Client: The target is the helix-turn-helix type 11 domain-containing protein from an uncultured archaeon.

Target sequence: MRRSSLDIKKAILTVLKKEGEVSLRELDIKVNTNYKTIREQVKELEFFKQVEIIKHEKSEKTGRPFTSVKLTE

Starting nanobody: EVQLVESGGGVVQPGGSLRLSCAASGSISSNYLMAWYRQAPGKQRELVALINSNGRAKSADSVKGRFTISRVNAKDTVYLQMNSLRPEDTALYYCYMLQLTKSSLSEYWGQGTLVTVSS

Backbone model:
């Protein structure tokens, strides 16, 4: 079954409501779509002020910044 | 509980315009997304436009520049202004609301309003 963009937005919001702040990687896994789709949908939700996108600097030299998402307060 | 009532559909010639309305009533939160969807016979339902409760709006690429979603502050009514209509815009147009409260994520659909674009 192919999910619409709004079904994916609903799934994202459902995960965030249940779990709070979630990394983009974890969100992709839990919504079970692909990384390009998750990034696009999260960006749209941010545009609509439904979520916040939080960038983290994790380590210095071999550091891996990562991105997490949470519901707008 | 929310009810959505569409109006404004009808028959129009190519190049014409229509304005659809969707009135929301009931227990409406201060935080929601509203949308217009459309479905032509034998086709999948597709998103036409989205708007949030603060008026931030976006139209789908397929109708960008021709269709504009809007709302008026102090009202829980959204509009779809449809300009430069084409036969491929013929469809049943549905209003949709997704609202997020602290305790729930709820979705609501209207019954739809028919738009026919033909010579």
């Amino acid at each position: 079954m192919r999910r619409s963009s709004l079904d994916i937005k609903k799934a994202i919001l459902t995960v965030l409501k249940k779990e709070g702040e979630v990394s983009l990687r974890e969100l992709d896994i839990k919504v079970n779509t692909n990384y390009k789709t998750i990034r696009e949908q999260v960006k749209e939700l941010e545009f609509f002020k439904q979520v916040e996108i939080i960038k983290h600097e994790k380590s210095e030299k071999t550091g891996r910044p990562f991105t997490s998402v949470k519901l707008t307060e | 509980e929310v009810q959505l009532v569409e109006s404004g559909g009808g028959v129009v010639q190519p190049g014409g315009s229509l304005r659809l309305s969707c009135a929301a009533s009931g227990s409406i939160s201060s935080n929601y997304l509203m949308a217009w969807y459309r479905q032509a016979p034998g086709k999948q339902r597709e998103l036409v436009a989205l708007i949030n409760s603060n008026g931030r709006a976006k139209s789908a690429d397929s109708v960008k520049g021709r269709f504009t979603i809007s709302r008026v502050n102090a009202k829980d009514t959204v509009y779809l202004q449809m300009n430069s209509l084409r036969p491929e815009d013929t469809a049943l147009y549905y209003c949709y609301m997704l609202q997020l409260t602290k305790s729930s994520l709820s979705e609501y659909w209207g019954q739809g309003t028919l738009v026919t674009v033909s010579s």

Consultant: All structures and binding effects discussed here are predicted by computation rather than measured in a laboratory.

Client: The first variant is p.Asn52Asp + p.Leu105Ile, numbering sequentially along each chain. The binder's Asn52, in CDR2, rests against target Phe48 and hydrogen-bonds to its backbone; Leu105, in CDR3, touches target Lys10, Leu13 and Thr14. For binding, is this an upgrade or a downgrade?

Consultant: A predicted upgrade, so this becomes the parent for further mutations. Asp52 still touches Phe48 without the hydrogen bond, and Ile105 meets Leu13, Thr14 and Lys17 along a target helix. Among other shifts, binder Tyr37 gains a hydrogen bond to target Ser4, while binder Lys58 loses its salt bridge to target Glu44. Isoleucine may fit the helix better, but neither mutation can take the credit alone.

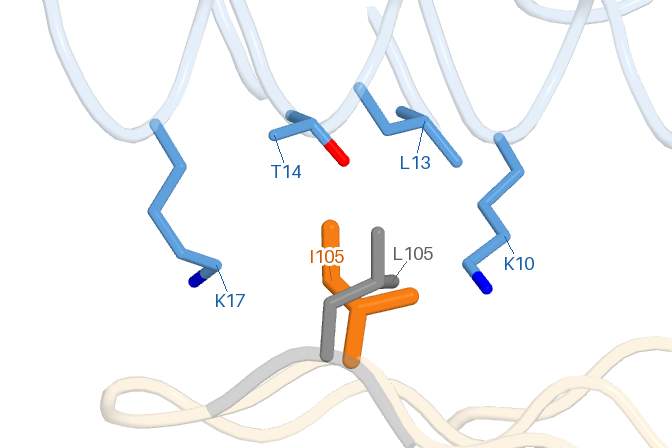
The p.Leu105Ile site, with the old side chain gray, the new one orange, and target Lys10, Leu13, Thr14 and Lys17 blue. Each close-up shows one of several predicted models, with close polar atoms joined by dashes; the text follows the consensus of the predictions, so the two can differ.

Client: Arg56 in CDR2 lies against target Phe47, Phe48 and Lys49, close to that lysine's positive charge. Does p.Arg56Gln give better affinity than the parent has?

Consultant: No, poorer predicted affinity. Glutamine only grazes Phe48 and Lys49. The packing from arginine's long side chain seems to outweigh any repulsion between the charges.

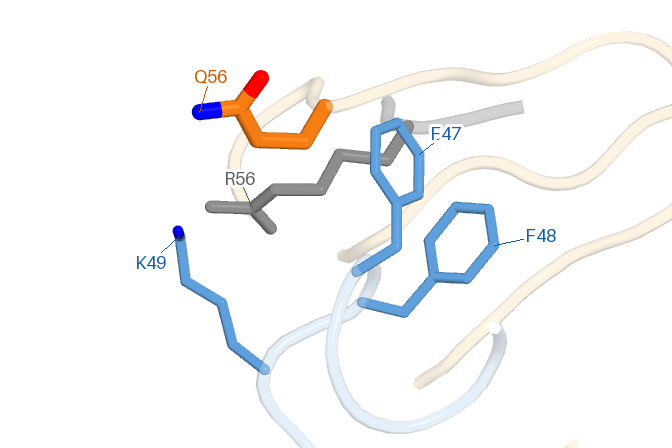
Binder mutation p.Arg56Gln beside target Phe47, Phe48 and Lys49.

Client: Quick sanity check on p.Arg56Trp, which replaces the same arginine with an aromatic residue beside the target's two phenylalanines: gain, loss, or wash?

Consultant: A large predicted loss. No reliable binding arrangement emerges, so the new contacts are unknown. A rigid double ring may not fit where flexible arginine does.

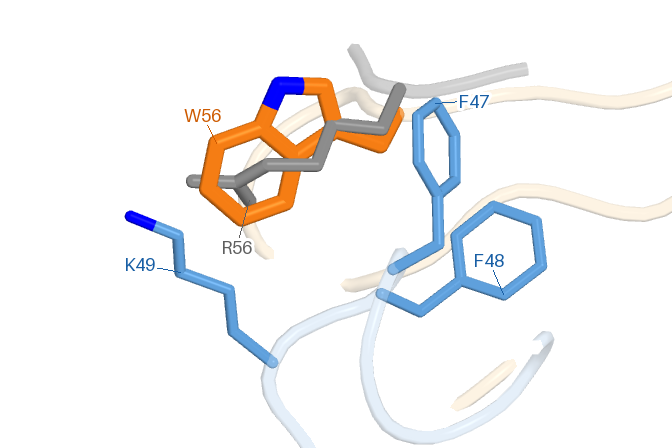
Binder mutation p.Arg56Trp with target Phe47, Phe48 and Lys49.

Client: Lys58, also in CDR2, leans on target Phe47 and Phe48. Which direction does affinity move with p.Lys58Tyr?

Consultant: Sharply downward in the prediction, and the binder cannot be placed with confidence. Tyrosine's ring might be too broad here, though there are no dependable contacts to confirm that.

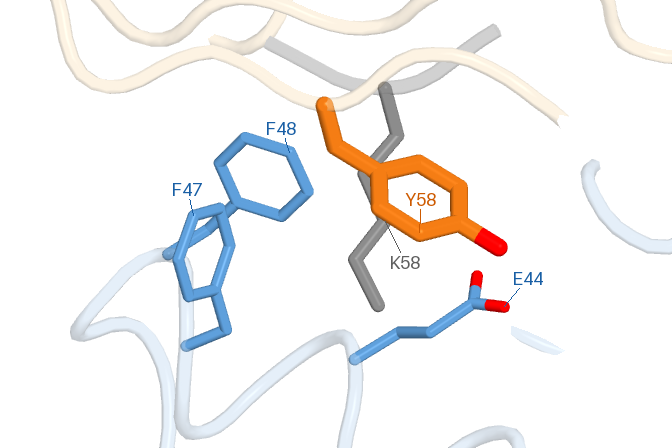
Binder mutation p.Lys58Tyr near target Glu44, Phe47 and Phe48.

Client: The binder's Ile105 covers target Leu13, Thr14 and Lys17. Is p.Ile105Glu an upgrade or a downgrade?

Consultant: A large predicted downgrade. Glutamate forms a salt bridge with Lys17, hydrogen-bonds to Thr14 and touches target Lys10, but leaves Leu13. The backbone of binder Lys102 also loses its hydrogen bond to Lys17. The new polar bonds probably cannot repay the lost hydrophobic contact and the cost of stripping water from a charge.

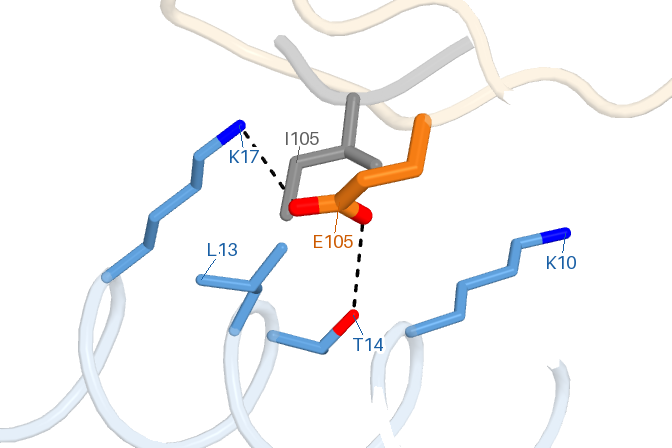
Binder mutation p.Ile105Glu among target Lys10, Leu13, Thr14 and Lys17.

Client: Glu107 in CDR3 lies along target Lys10 and makes a salt bridge with it. Does p.Glu107Met improve on the parent's affinity?

Consultant: No, computed affinity is poorer. Methionine still touches Lys10 but cannot pair with its charge. That pairing appears to matter, since the variant falls behind even though binder Lys58 regains its salt bridge to target Glu44.

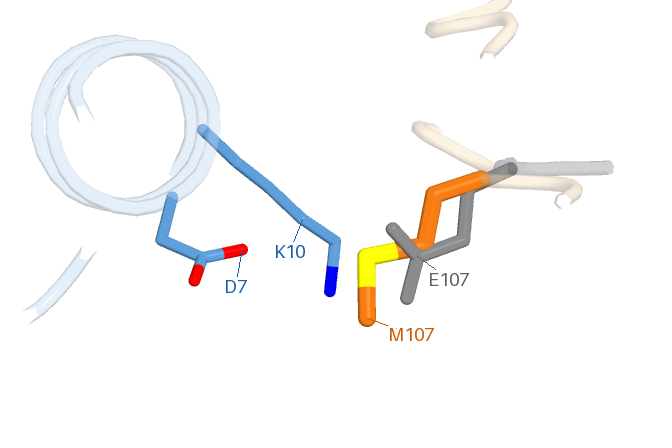
Binder mutation p.Glu107Met beside target Asp7 and Lys10.

Client: Back to binder Arg56, which spans target Phe47, Phe48 and Lys49. Is p.Arg56Ile a gain, loss, or wash?

Consultant: A large computed loss, with no trustworthy model of the complex. Glutamine, tryptophan and isoleucine all fall short, suggesting that this spot favors arginine's combination of reach and flexibility over simple hydrophobicity.

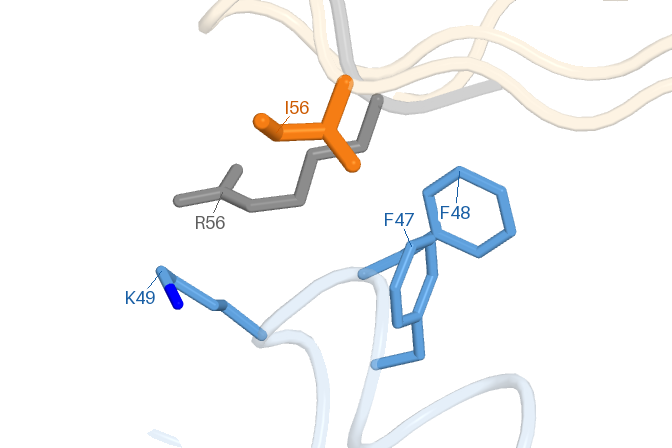
Binder mutation p.Arg56Ile near target Phe47, Phe48 and Lys49.

Client: Asn31 in CDR1 hydrogen-bonds to Gln50 on a target strand. Which way does affinity move with p.Asn31Tyr?

Consultant: Far downward, as modelled. The binder's placement is uncertain, so I can only infer that the much longer tyrosine cannot reproduce asparagine's hydrogen bond, or crowds the site.

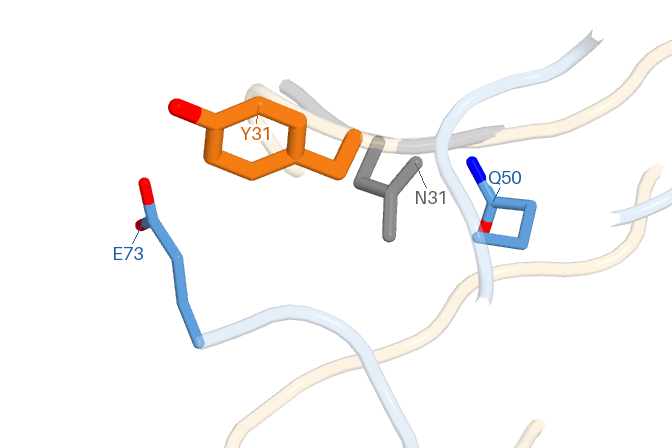
Binder mutation p.Asn31Tyr with target Gln50 and Glu73.

Client: Ala35 in CDR1 just brushes target Leu6, while binder Asp52 sits against target Phe48. Is p.Ala35Val + p.Asp52Val an upgrade or a downgrade?

Consultant: A large predicted downgrade, without a dependable binding geometry. Valine branches close to the backbone and could crowd either position, but the two effects cannot be separated.

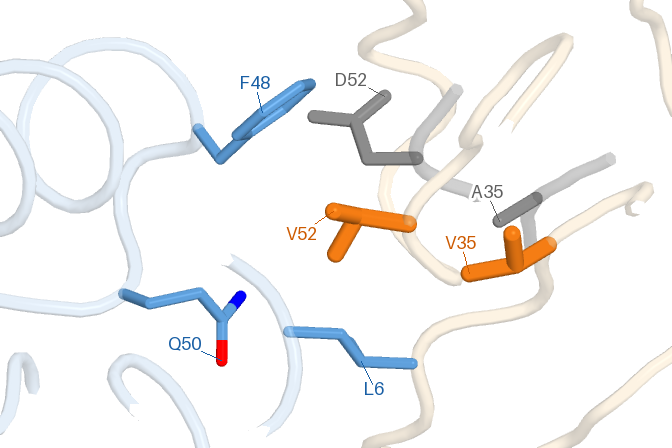
Binder mutations p.Ala35Val + p.Asp52Val with target Leu6, Phe48 and Gln50.

Client: Does p.Asp52Ser alone, at that same contact with target Phe48, give better affinity than the parent has?

Consultant: No, about equal predicted affinity, so Asp52 stays. Serine keeps the Phe48 contact, and additions elsewhere, including a hydrogen bond from binder Arg56 to the backbone of target Phe47, bring no clear benefit. A negative charge seems unnecessary at position 52.

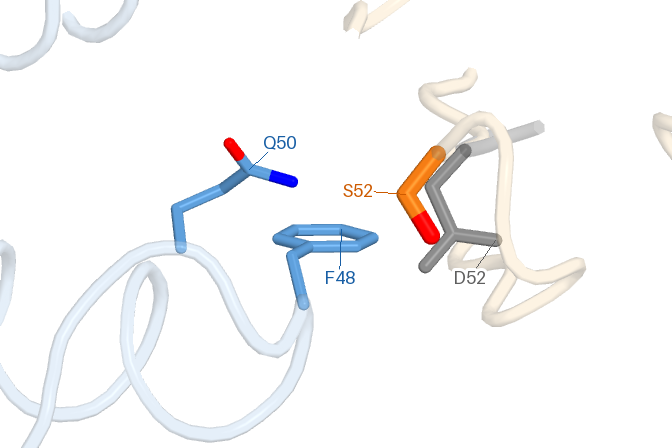
Binder mutation p.Asp52Ser beside target Phe48 and Gln50.

Client: Quick check on p.Lys58Leu, replacing the binder lysine that rests on target Phe47 and Phe48: gain, loss, or wash?

Consultant: A predicted gain, and Leu58 joins Asp52 and Ile105 in the parent. Leucine keeps both phenylalanine contacts and also touches target Glu44, while the charge of binder Arg56 no longer sits close to target Lys49. A compact hydrophobic side chain probably suits this aromatic patch better than charged lysine or bulky tyrosine.

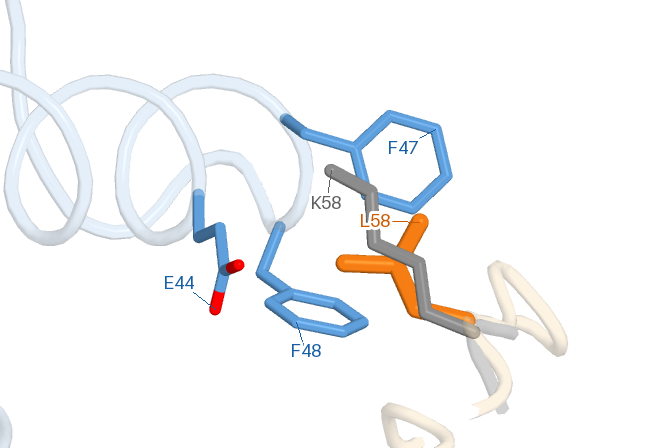
Binder mutation p.Lys58Leu with target Glu44, Phe47 and Phe48.

Client: In this parent, Leu100 in CDR3 contacts target Leu13 and Gln50. Which direction does affinity take with p.Leu100Asn?

Consultant: Downward, by prediction. Asparagine trades those contacts for a hydrogen bond to target Lys17. Covering hydrophobic Leu13 is likely worth more than a bond that water could also supply.

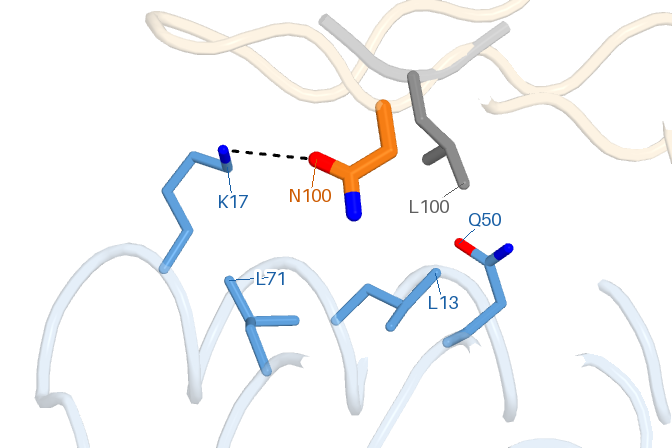
Binder mutation p.Leu100Asn among target Leu13, Lys17, Gln50 and Leu71.

Client: In CDR2, Ala57 skims target Phe47 and Phe48, and Leu58 presses against both, plus target Glu44. Is p.Ala57Val + p.Leu58Asn an upgrade or a downgrade?

Consultant: A large downgrade in expected binding. Val57 remains at the fringe, while Asn58 hydrogen-bonds to Glu44 and keeps Phe48 but loses Phe47. Reduced hydrophobic coverage of the rings is a plausible cause, although the valine may contribute too.

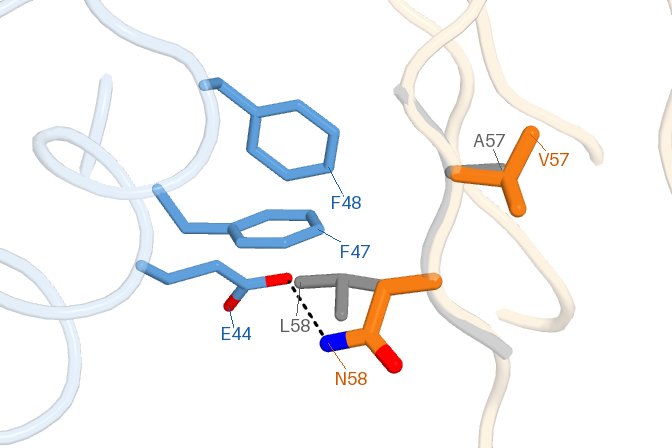
Binder mutations p.Ala57Val + p.Leu58Asn near target Glu44, Phe47 and Phe48.

Client: Leu33 in CDR1 also touches target Phe48. Does p.Leu33Asn give better affinity than the parent has?

Consultant: No, far poorer predicted affinity, and no convincing bound arrangement. Asparagine is close to leucine in size but polar, which suggests that this position needs a hydrophobic side chain.

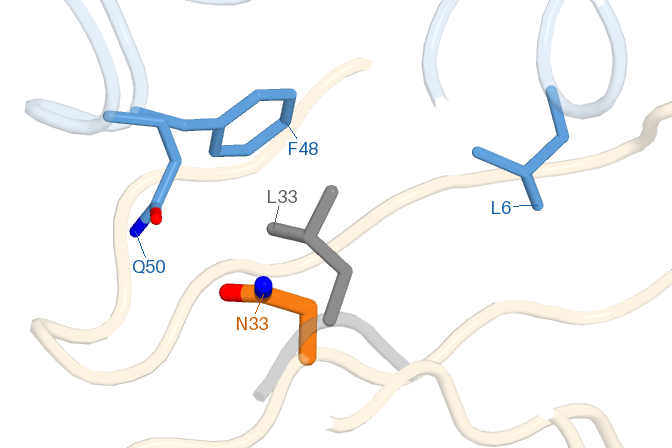
Binder mutation p.Leu33Asn laid onto the parent's pose, with target Leu6, Phe48 and Gln50.

Client: And p.Leu33Phe, replacing that same leucine against target Phe48: gain, loss, or wash?

Consultant: A large predicted gain, so Phe33 enters the parent. Its ring keeps Phe48 and reaches target Leu6 and Gln50. Its neighbors adjust: binder Tyr37 and Leu50 both give up contact with Leu6, and Tyr37 settles against target Ser4. The larger ring probably fills space between the target's Leu6 and Phe48 helices that leucine leaves open.

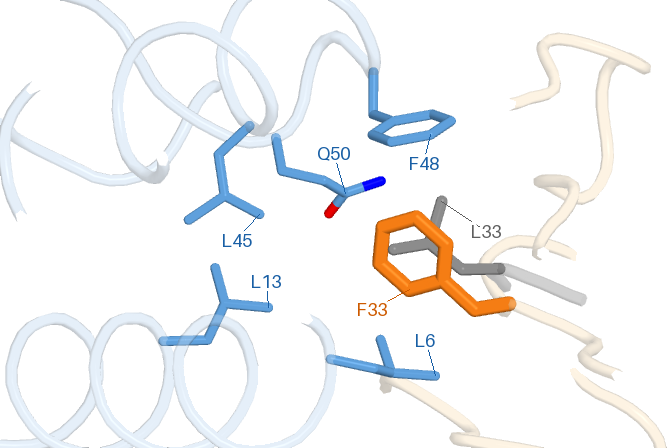
Binder mutation p.Leu33Phe among target Leu6, Leu13, Leu45, Phe48 and Gln50.

Client: In CDR3, Leu98 lies against target Lys10, and the backbone of Thr101 hydrogen-bonds to target Lys17. Which way does affinity move with p.Leu98Ile + p.Thr101Ser?

Consultant: Downward, as computed. Ile98 keeps Lys10 and adds target Leu6, and Ser101 preserves the backbone bond, though binder Ile105 loses target Thr14. These contacts do not clearly explain the decline, and neither mutation can be singled out.

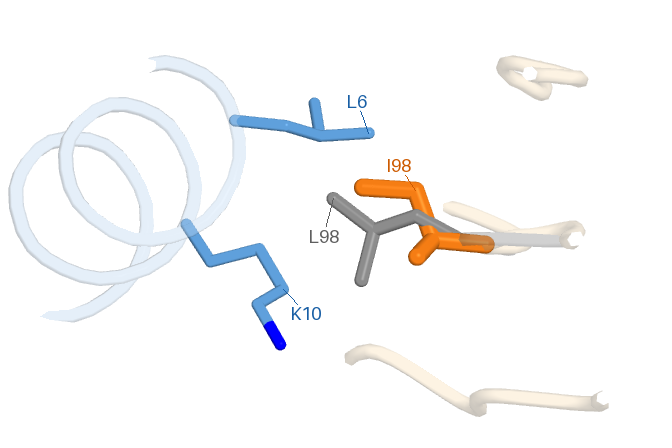
Binder mutation p.Leu98Ile beside target Leu6 and Lys10.

Client: The binder's Ile105 now touches target Lys10, Leu13, Thr14 and Lys17. Is p.Ile105Tyr an upgrade or a downgrade?

Consultant: A large predicted downgrade. Tyrosine retains Lys10 and Leu13 but misses Thr14 and Lys17, and binder Leu100 comes away from Leu13. The ring seems too bulky to sit along the helix without disturbing neighboring packing.

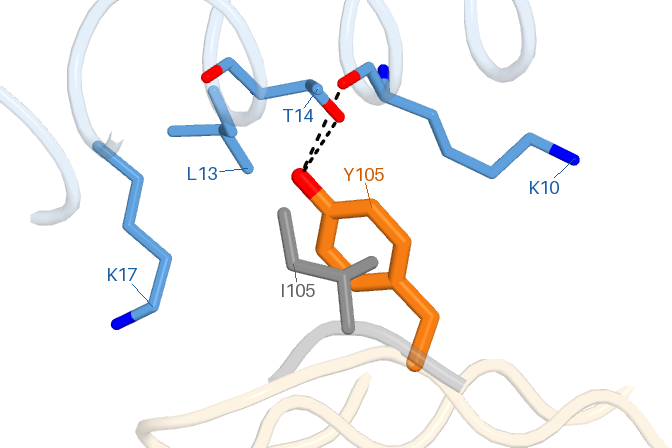
Binder mutation p.Ile105Tyr with target Lys10, Leu13, Thr14 and Lys17.

Client: Which design comes out best overall?

Consultant: The one carrying p.Leu33Phe + p.Asn52Asp + p.Lys58Leu + p.Leu105Ile. Its predicted binding is far better than the starting nanobody's, and its interface is modelled with confidence.

Final sequence: EVQLVESGGGVVQPGGSLRLSCAASGSISSNYFMAWYRQAPGKQRELVALIDSNGRALSADSVKGRFTISRVNAKDTVYLQMNSLRPEDTALYYCYMLQLTKSSISEYWGQGTLVTVSS

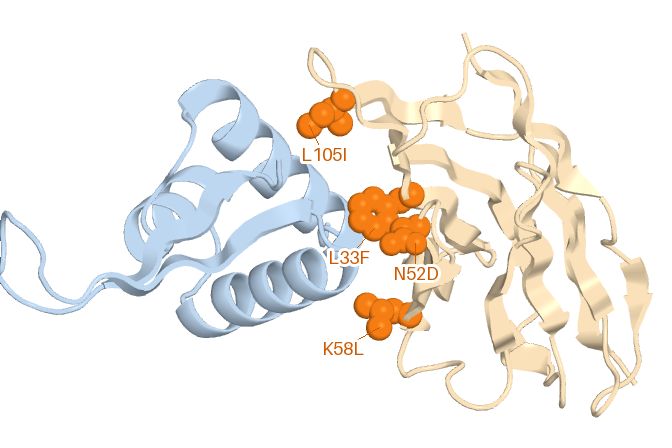
The whole final complex, with the target pale blue, the binder pale orange, and side chains that differ from the start as orange spheres.

Client: So what does this target want from a binder?

Consultant: The predictions favor well-fitted hydrophobic side chains on two patches. Around target Phe47 and Phe48, they favor an aromatic ring at binder position 33 that also reaches target Leu6, a compact leucine at 58, and a long, flexible arginine at 56. Position 52 accepts a small polar residue, either aspartate or serine. Along the target helix from Lys10 to Lys17, they favor aliphatic side chains in CDR3: Leu98, Leu100 and Ile105.

Polar contacts complete the modelled interface. Binder Glu107 supplies a negative charge for target Lys10, binder Asn31 offers a short amide to target Gln50, and the CDR3 backbone hydrogen-bonds to target Lys17. Framework residues Tyr37, Gln44 and Leu47 meet the target's N-terminal end, though no variant tests them.

The predictions argue against asparagine at 33 or 100 and glutamate at 105, even where new polar bonds form. They also disfavor tyrosine at 31, 58 or 105 and tryptophan at 56. Among the positions tried, an added ring pays off only at 33, where there appears to be room to fill.